Editing a minibinder against a flavin-dependent oxidoreductase

Our target is an LLM class flavin-dependent oxidoreductase from Actinomycetes, and the sequence we use may be just one domain of it.

Here is the target: MRLGFLTHVQGRGDDPARIYRDAQELFVVADELGFDVGWVAQHHVPLGGGGLPSPWTFLAYAAARTKRIRLGTAITVLPLEDPIRLAEDVSVVDTLSGGRVELGVGVEGALRRFHSFYGHPDQIVTELRRERLPDPKHREHENE

And here is the starting binder, 80 residues long: EPIIVTVKDSDGNETVYELEVEEDEDGDLVVDIEEISSDDDDDDIEALLEAILKVIEANGEFDEVNMKFGGDDITVFIER

Computed backbone of the complex, before any changes:
């Protein structure tokens, strides 16, 4: 049994710096209170009010401010990511955090989670290619 | 049926939350939490999370608690 949270990292028409600061404090306080995992949603917001387009840079910052809480996505928008670049970023955060990452990707209404990789980005690339999601915008160019 | 939870910090400041228990589409119990009063002028994520922990300790049968903080939608969940 795990206690966790999901934040969309958003705010009411506000200062993006405050929105990110508040979401970071959520991670810090939850870590101190014994939460097992914190998840962020990836979202590309065209308007004010927040949204987190770059979850792994955000989680790198949270990793430095926390000790035990696991750091994850629910979900990384896999069709928008190059799998090699994603694997490299996740691997760096996993290494810096001492193995605390949870990489969640969505596949047609199902969540797939990958736990700590301990600095093995080739393992992440392999798993991401197995879990490739359909992406209507990229389907024409990545025909397999 | 709303549930009222009062959290006191170490300085004696009180924050009061209202919790409403609902069922989602799958029949799982979901708790929605909102702050209804506070002695402190600032939003306090520690008080909010402590209120959620009190609810979980008192009643461990629900799977998630939805809350709002600073305009963000945050879901606290229990994975079983």
């Amino acid at each position: 049994m795990r206690l966790g949270f999901l934040t969309h990292v958003q705010g009411r028409g506000d200062d993006p710096a405050r929105i990110y600061r508040d979401a970071q404090e959520l991670f810090v306080v939850a870590d101190e209170l014994g939460f097992d995992v914190g998840w962020v949603a990836q979202h590309h917001v065209p308007l004010g009010g927040g949204g987190l387009p770059s979850p792994w840079t955000f989680l790198a910052y949270a990793a430095a401010r926390t000790k035990r809480i696991r750091l994850g996505t629910a979900i990384t928008v896999l069709p928008l990511e190059d799998p090699i670049r994603l694997a490299e970023d996740v691997s760096v955060v996993d290494t810096l955090s001492g193995g605390r990452v949870e990489l969640g990707v969505g596949v047609e209404g199902a969540l797939r989670r990958f736990h700590s990789f301990y600095g093995h980005p080739d393992q992440i690339v392999t798993e991401l290619r197995r879990e490739r999601l359909p992406d209507p915008k990229h389907r024409e160019h990545e025909n397999e | 049926e709303p549930i009222i939870v009062t959290v006191k910090d170490s300085d004696g400041n009180e924050t009061v939350y209202e919790l409403e228990v609902e069922e989602d589409e799958d029949g799982d119990l979901v708790v929605d939490i909102e702050e209804i009063s506070s002695d402190d002028d600032d939003d306090d994520i520690e008080a909010l999370l402590e209120a959620i922990l009190k609810v979980i300790e008192a009643n461990g049968e629900f799977d998630e608690v939805n809350m709002k903080f600073g305009g963000d939608d945050i879901t606290v969940f229990i994975e079983r």

The site on the target has a strand running from R2 to T7, a loop continuing to R12, and a helix carrying D22, L26, V29, A30 and L33, with F35 and W39 nearby. The binder lays its fifth strand alongside the target's strand and its first helix against the target's helix.

Every structure and every effect on binding here is computed, a judgment from modelling the interface, and none is measured. Each round edits the binder and compares the result with the baseline, the best design so far.

Round 1. We begin with I45→L in the binder's helix, where isoleucine rests against the target's L26 and V29. The variant is predicted to engage the target about as strongly as the baseline does. Leucine keeps L26 and trades V29 for E25, while the binder's L49 loses the target's F35. A similarly sized hydrophobic side chain seems to do the same job. We keep the baseline.

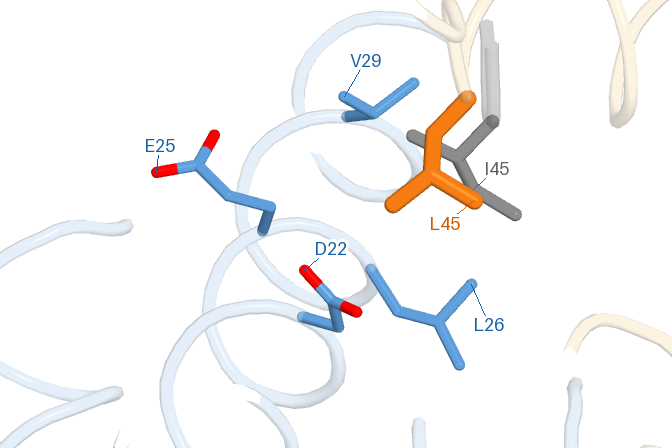
I45→L, with the old side chain in gray, the new one in orange, and the target's D22, E25, L26 and V29 in blue. Only one of the repeated predictions is pictured each time, with dashes for its possible hydrogen bonds; the text follows the consensus of the predictions, so the two can differ.

Round 2. Further along that helix is L53→Y. The leucine sits against the target's L33 and F35. Our prediction is that the edit reduces binding. Tyrosine reaches the target's L3 but gives up both original partners, probably because its long, rigid ring fits poorly where leucine lay. We set it aside.

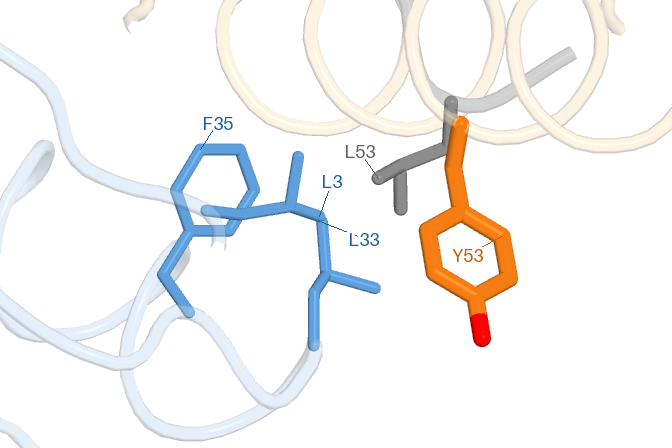
L53→Y with the target's L3, L33 and F35.

Round 3. Now take F77→P in the binder's fifth strand. F77 makes a backbone hydrogen bond with the target's G4 and touches G4, F5, V37 and W39. The computed outcome leaves the complex about as stable as before. However, the binder adopts a different pose, in which proline has no lasting target contact. Proline lacks the amide hydrogen used in strand pairing, which may explain the move. The tie therefore tells us little about the original pose, and the baseline stands.

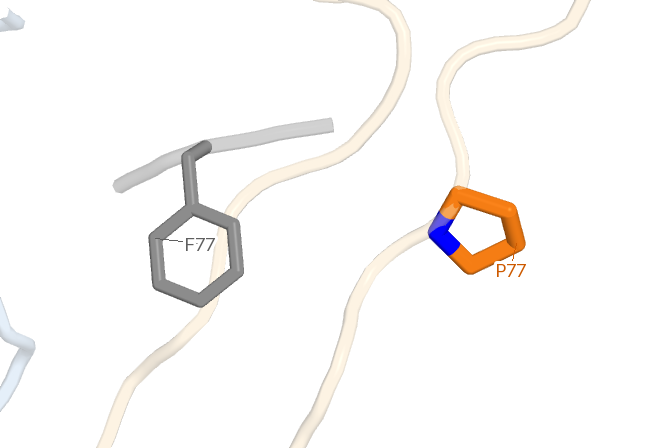
F77→P, with the old binder laid onto the new pose and no target residue near enough to draw.

Round 4. Next is D72→A. This aspartate lies against the target's loop, hydrogen bonding to T7 and to the backbone of V9 and Q10. With the edit present, modelled binding appears unaffected. Alanine makes a backbone hydrogen bond with Q10 instead, and the binder's D73 loses its own bond to Q10. The aspartate's bonds may gain little over those it could make with water. We stay with the baseline.

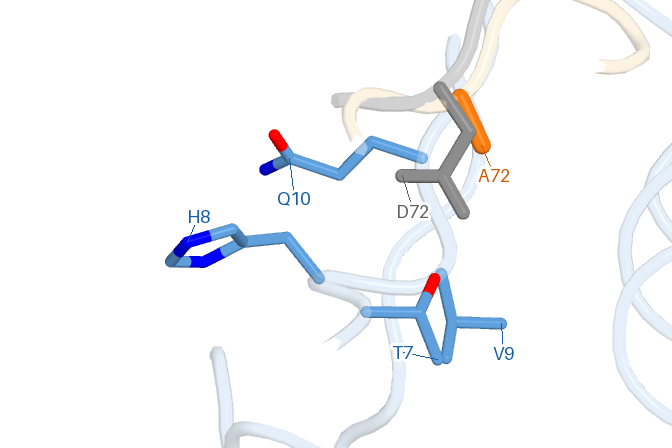
D72→A with the target's T7, H8, V9 and Q10.

Round 5. We turn to E20→D in the binder's second strand, where glutamate has no persistent contact with the target. The change is predicted to be neutral for binding. Aspartate makes no such contact either, although the binder's F69 loses the target's D22. Shortening a side chain away from the interface while keeping its charge plausibly matters little. The edit is not carried forward.

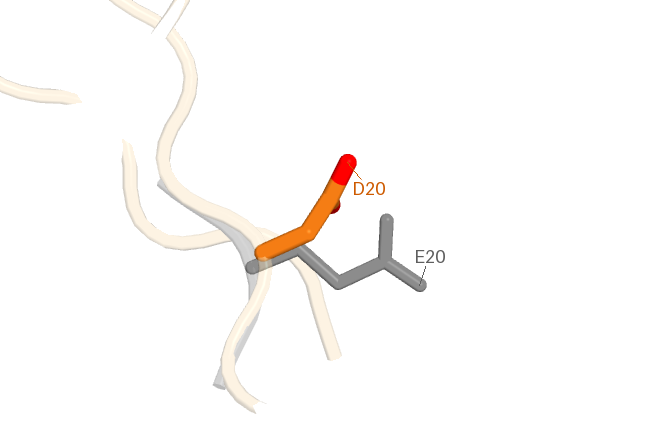
E20→D, with the old binder placed on the new pose and no target residue within drawing range.

Round 6. Consider L53→W, again replacing the leucine that meets the target's L33 and F35. The model calls this a probable impairment. Like tyrosine, tryptophan touches L3 and loses L33 and F35. The shared pattern suggests that large rings cannot settle into this spot, however hydrophobic they are. Leucine stays.

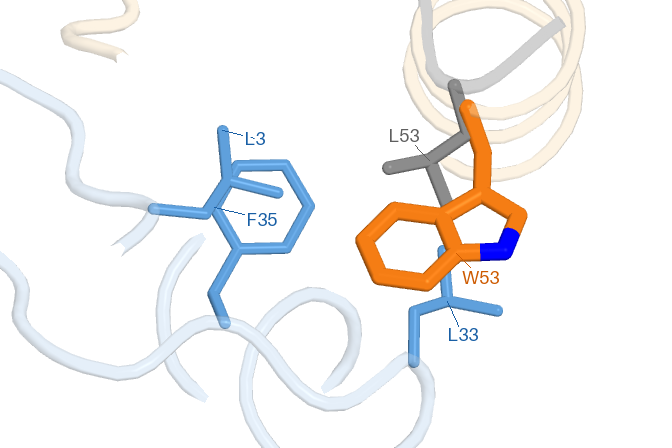
L53→W with the target's L3, L33 and F35.

Round 7. With I45→K we return to the isoleucine against the target's L26 and V29. This variant is expected to engage the target less strongly than the baseline. The model cannot place the binder with confidence, so we have no new contacts to trust. Since leucine is tolerated here, the likely problem is bringing a charge onto a hydrophobic patch. We keep isoleucine.

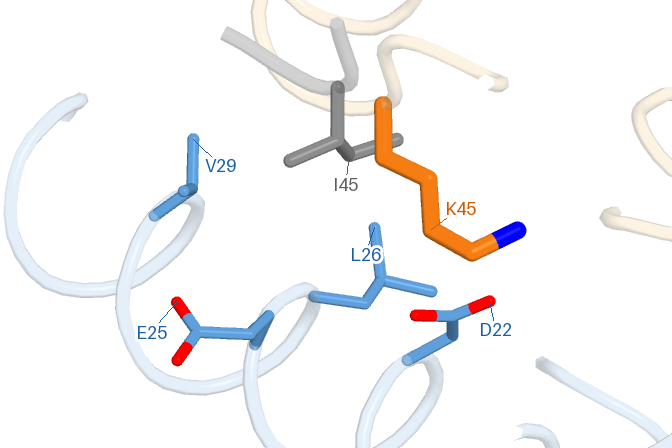
I45→K with the target's D22, E25, L26 and V29.

Round 8. In the binder's fifth strand we have V76→L, where valine contacts the target's F35. The predicted call is essentially no effect on binding. Leucine keeps F35 and adds F5, and the binder's I78 reaches the target's L3. Meanwhile the binder's L49 loses the target's V29, and its E46 approaches the target's like-charged E32. The gains and losses may cancel, and the baseline holds.

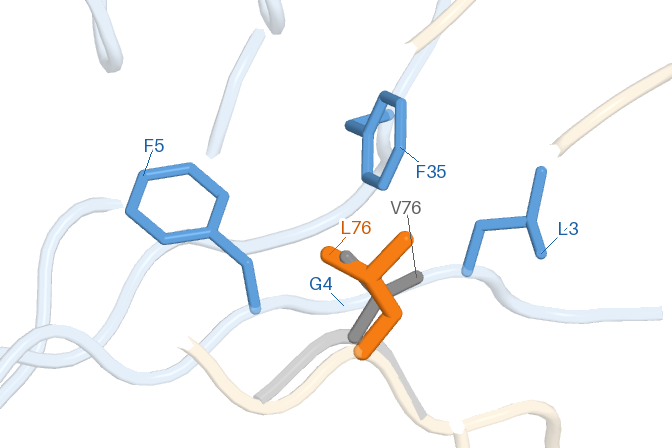
V76→L with the target's L3, G4, F5 and F35.

Round 9. Next door is F77→W. Recall that phenylalanine pairs with the target's G4 backbone and also touches F5, V37 and W39. In the calculation, the stability of the complex is about unchanged. Tryptophan preserves the backbone bond and the W39 contact, picks up L6, and loses the other packing. This face of the strand apparently accepts a larger ring without rewarding it. We retain phenylalanine.

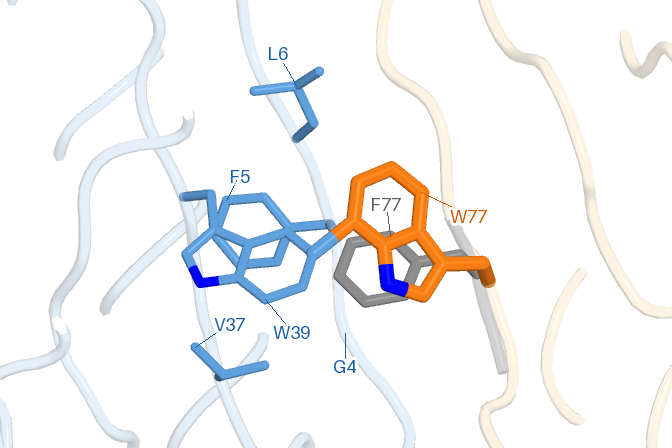
F77→W with the target's G4, F5, L6, V37 and W39.

Round 10. Moving to the binder's fourth strand, we try M67→V. Methionine only grazes the target's L26. With valine in place, predicted binding looks unaffected. Valine has no sustained target contact. Elsewhere, the binder's D43 gains a salt bridge and its G70 a backbone hydrogen bond, both with the target's R12, while its F69 loses D22. Those new polar contacts evidently bring no net benefit, so the baseline remains.

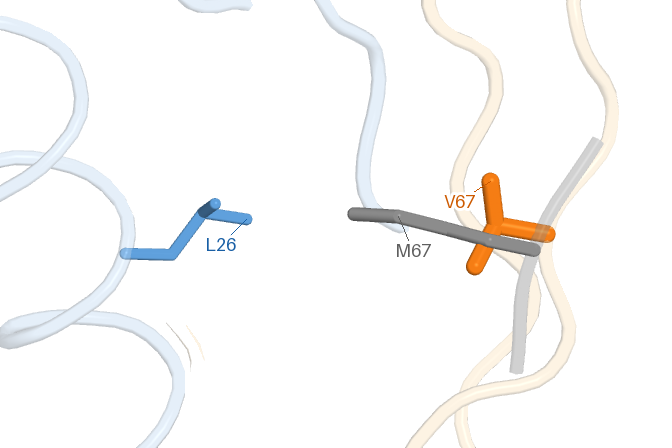
M67→V with the target's L26.

Round 11. Now we have L53→I, at the leucine facing the target's L33 and F35. The change is computed to be neutral for binding. Isoleucine holds both partners and also reaches L3. Both aromatic replacements touched L3 too, so what seems to matter is keeping L33 and F35, which a compact aliphatic side chain can do. We continue with leucine.

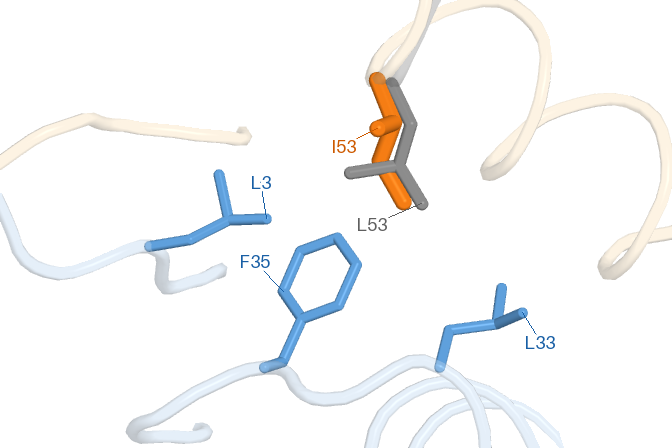
L53→I with the target's L3, L33 and F35.

Round 12. Our edit is M67→L, replacing the methionine that brushes the target's L26. The prediction is a probable wash. Leucine does not stay in touch with the target, and the binder's L49 and F69 lose the target's V29 and D22, respectively. Together with valine, this suggests that methionine's faint contact contributes little. The baseline is unchanged.

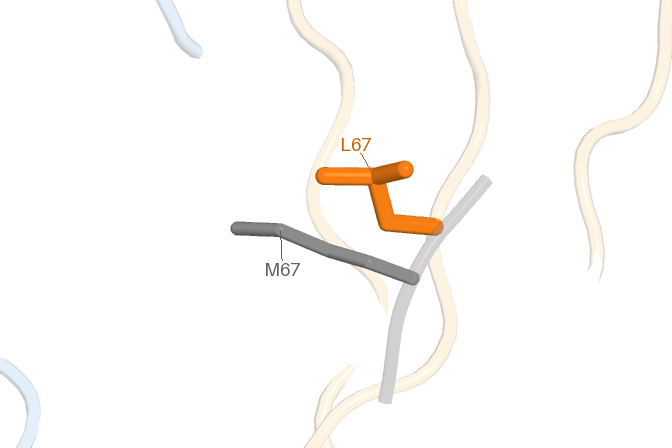
M67→L, with the old binder overlaid on the new pose and no target residue close enough to show.

Round 13. Back in the binder's helix, we make E46→Q, where glutamate leans on the target's V29. The modelled variant engages the target about as well as the baseline. Glutamine keeps the same contact. That contact probably uses the carbon portion both side chains share, leaving the charge unimportant. We keep glutamate.

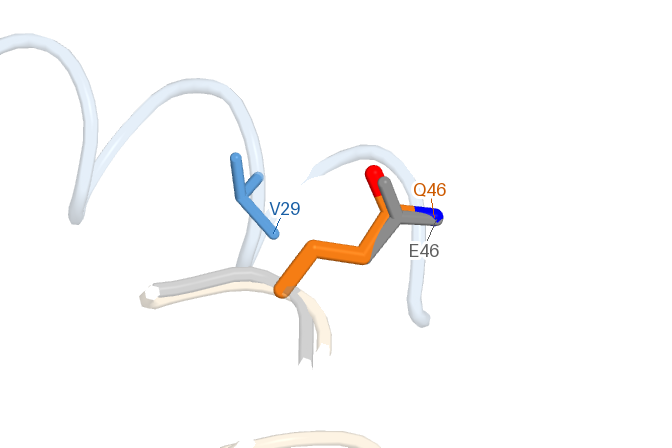
E46→Q with the target's V29.

Round 14. Here is V76→K, at the valine that meets the target's F35. We predict no appreciable effect on binding. Yet the binder takes a different pose, and lysine has no stable target contact. The charge may be avoiding a hydrophobic surface that suits valine and leucine, so we cannot conclude that the original interface accepts lysine. The baseline stays.

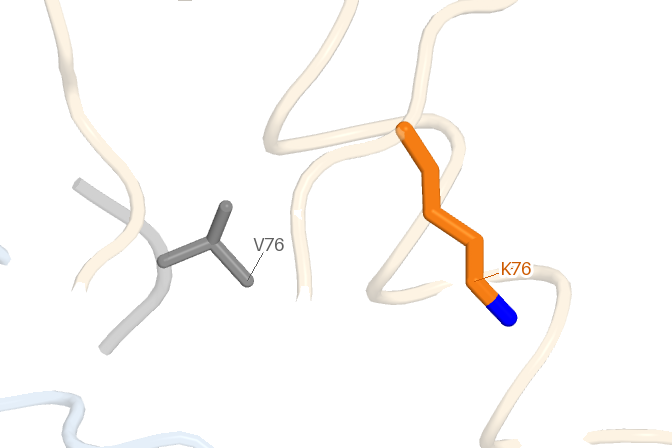
V76→K, with the old binder superposed on the new pose and no target residue near enough to appear.

Round 15. In the loop before the binder's fifth strand, we try G71→L. Glycine lightly touches the target's Q10, G11 and R12. The edit is predicted to destabilize the complex. No reliable binding pose emerges. Glycine may allow a backbone turn that leucine resists, or there may be no room for a side chain; we cannot tell which. We keep glycine.

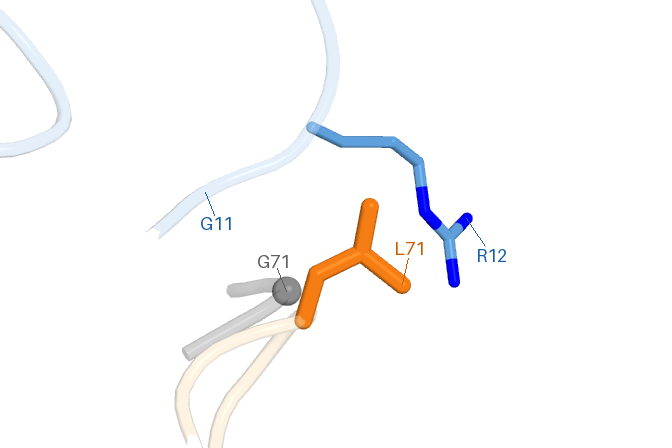
G71→L with the target's G11 and R12.

Round 16. Near the binder's end comes I78→R, where isoleucine lies against the target's M1. With arginine present, computed binding appears diminished. Arginine still touches M1, but the binder's E79 loses its salt bridge with the target's R2, and other contacts shift. A positive charge may sit poorly beside the target's hydrophobic M1 and L3 and its positive R2. We drop the edit.

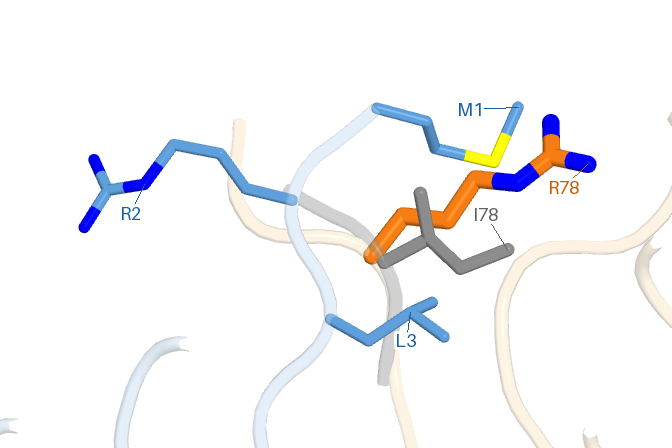
I78→R with the target's M1, R2 and L3.

Round 17. One position along is E79→R. Glutamate pairs with the backbone of the target's R2, rests against that residue, and forms salt bridges with R2 and R113. The change is neutral for predicted binding. Arginine keeps only the backbone bond, while the binder's I56 and I78 gain the target's M1 and L3 and some packing is lost elsewhere. Since even a charge reversal is tolerated, the salt bridges seem dispensable. We keep the baseline.

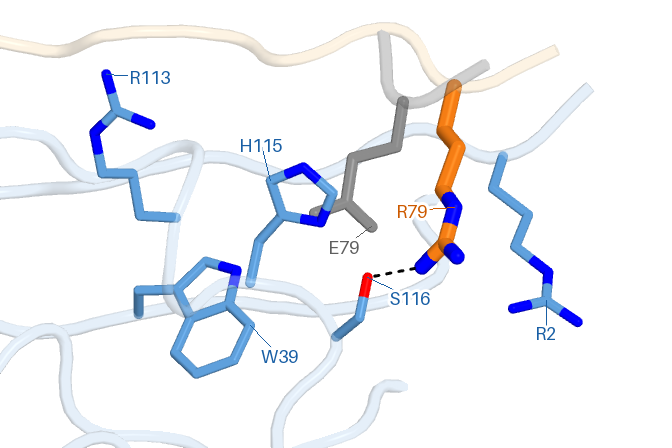
E79→R with the target's R2, W39, R113, H115 and S116.

Round 18. We move to V31→A in the binder's third strand, where valine has no regular contact with the target. The prediction is a probable improvement, and a large one. Alanine stays clear of the target too. The binder's I74 gains the target's F5, and its F77 loses V37. These small shifts do not explain so large an effect, though a smaller side chain might let the binder's own fold settle differently. This variant becomes the baseline.

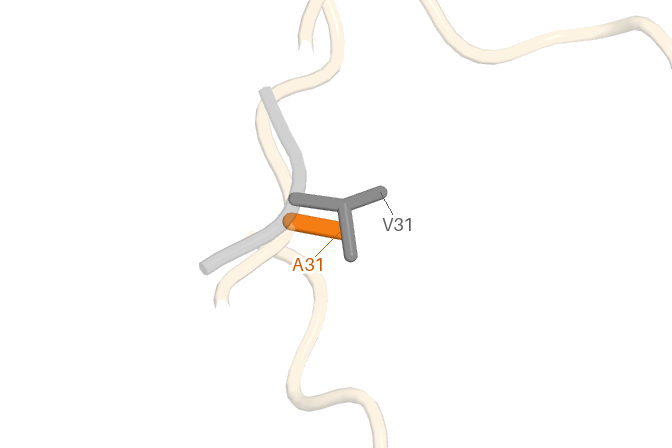
V31→A, with no target residue close enough to draw.

Round 19. On that baseline we make E79→L, replacing the glutamate that pairs with the target's R2 backbone and forms salt bridges with R2 and R113. The variant is predicted to engage the target more strongly than the baseline. Leucine loses the salt bridges but keeps the backbone bond and, unlike arginine, the packing against R2. The binder's I78 also gains the target's L3, as it did in variants that only tied. Leucine may suit the carbon stem of R2 better than a charged residue does, although arginine was tried on the earlier baseline. We carry this edit forward.

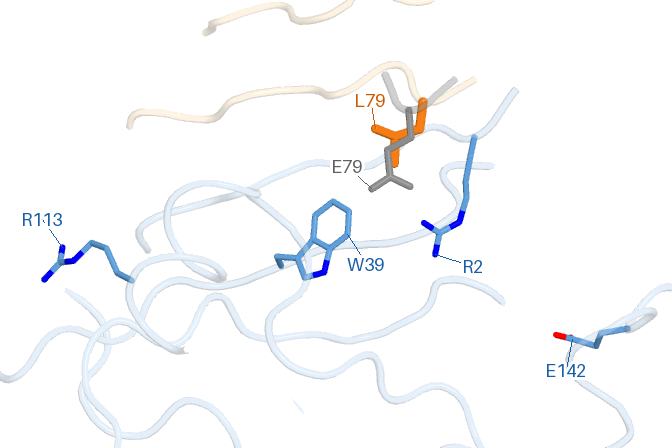
E79→L with the target's R2, W39, R113 and E142.

Our best design therefore carries V31→A/E79→L. It is predicted to bind far better than the starting design, and its interface is modelled with confidence.

Here is its sequence: EPIIVTVKDSDGNETVYELEVEEDEDGDLVADIEEISSDDDDDDIEALLEAILKVIEANGEFDEVNMKFGGDDITVFILR

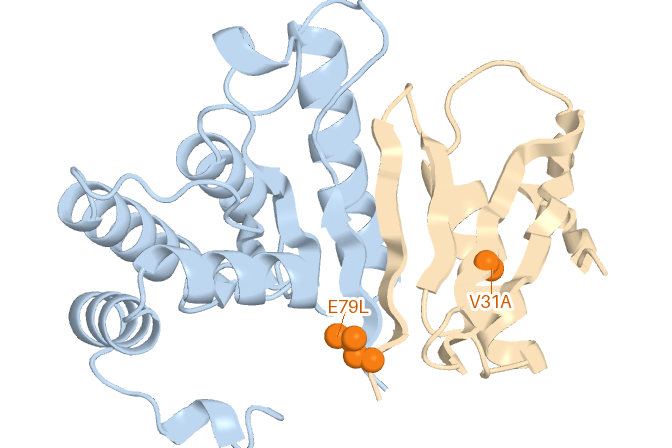
The whole final complex, with the target in pale blue, the binder in pale orange, and the side chains changed by V31→A/E79→L as orange spheres.

So what does this target want? The predictions favor a binder strand whose positions 75, 77 and 79 pair with the backbone of the target's L6, G4 and R2. Along that strand, the binder's I74, V76 and I78 supply hydrophobic packing, an aromatic at 77 meets the target's W39, and leucine is preferred over glutamate at 79. On the binder's helix, they favor isoleucine or leucine at 45 and 53, flanking L49, to cover the target's patch from L26 to F35. They also favor glycine at binder position 71 and, away from the interface, alanine at 31, which gives the largest gain for reasons that remain unclear.

The predictions argue against large rings at binder position 53, positive charges at 45 and 78, and leucine at 71. Proline at 77 and lysine at 76 deserve caution because they change the pose. The charges at 46 and 72 appear optional, and adding contacts does not by itself bring better predicted binding.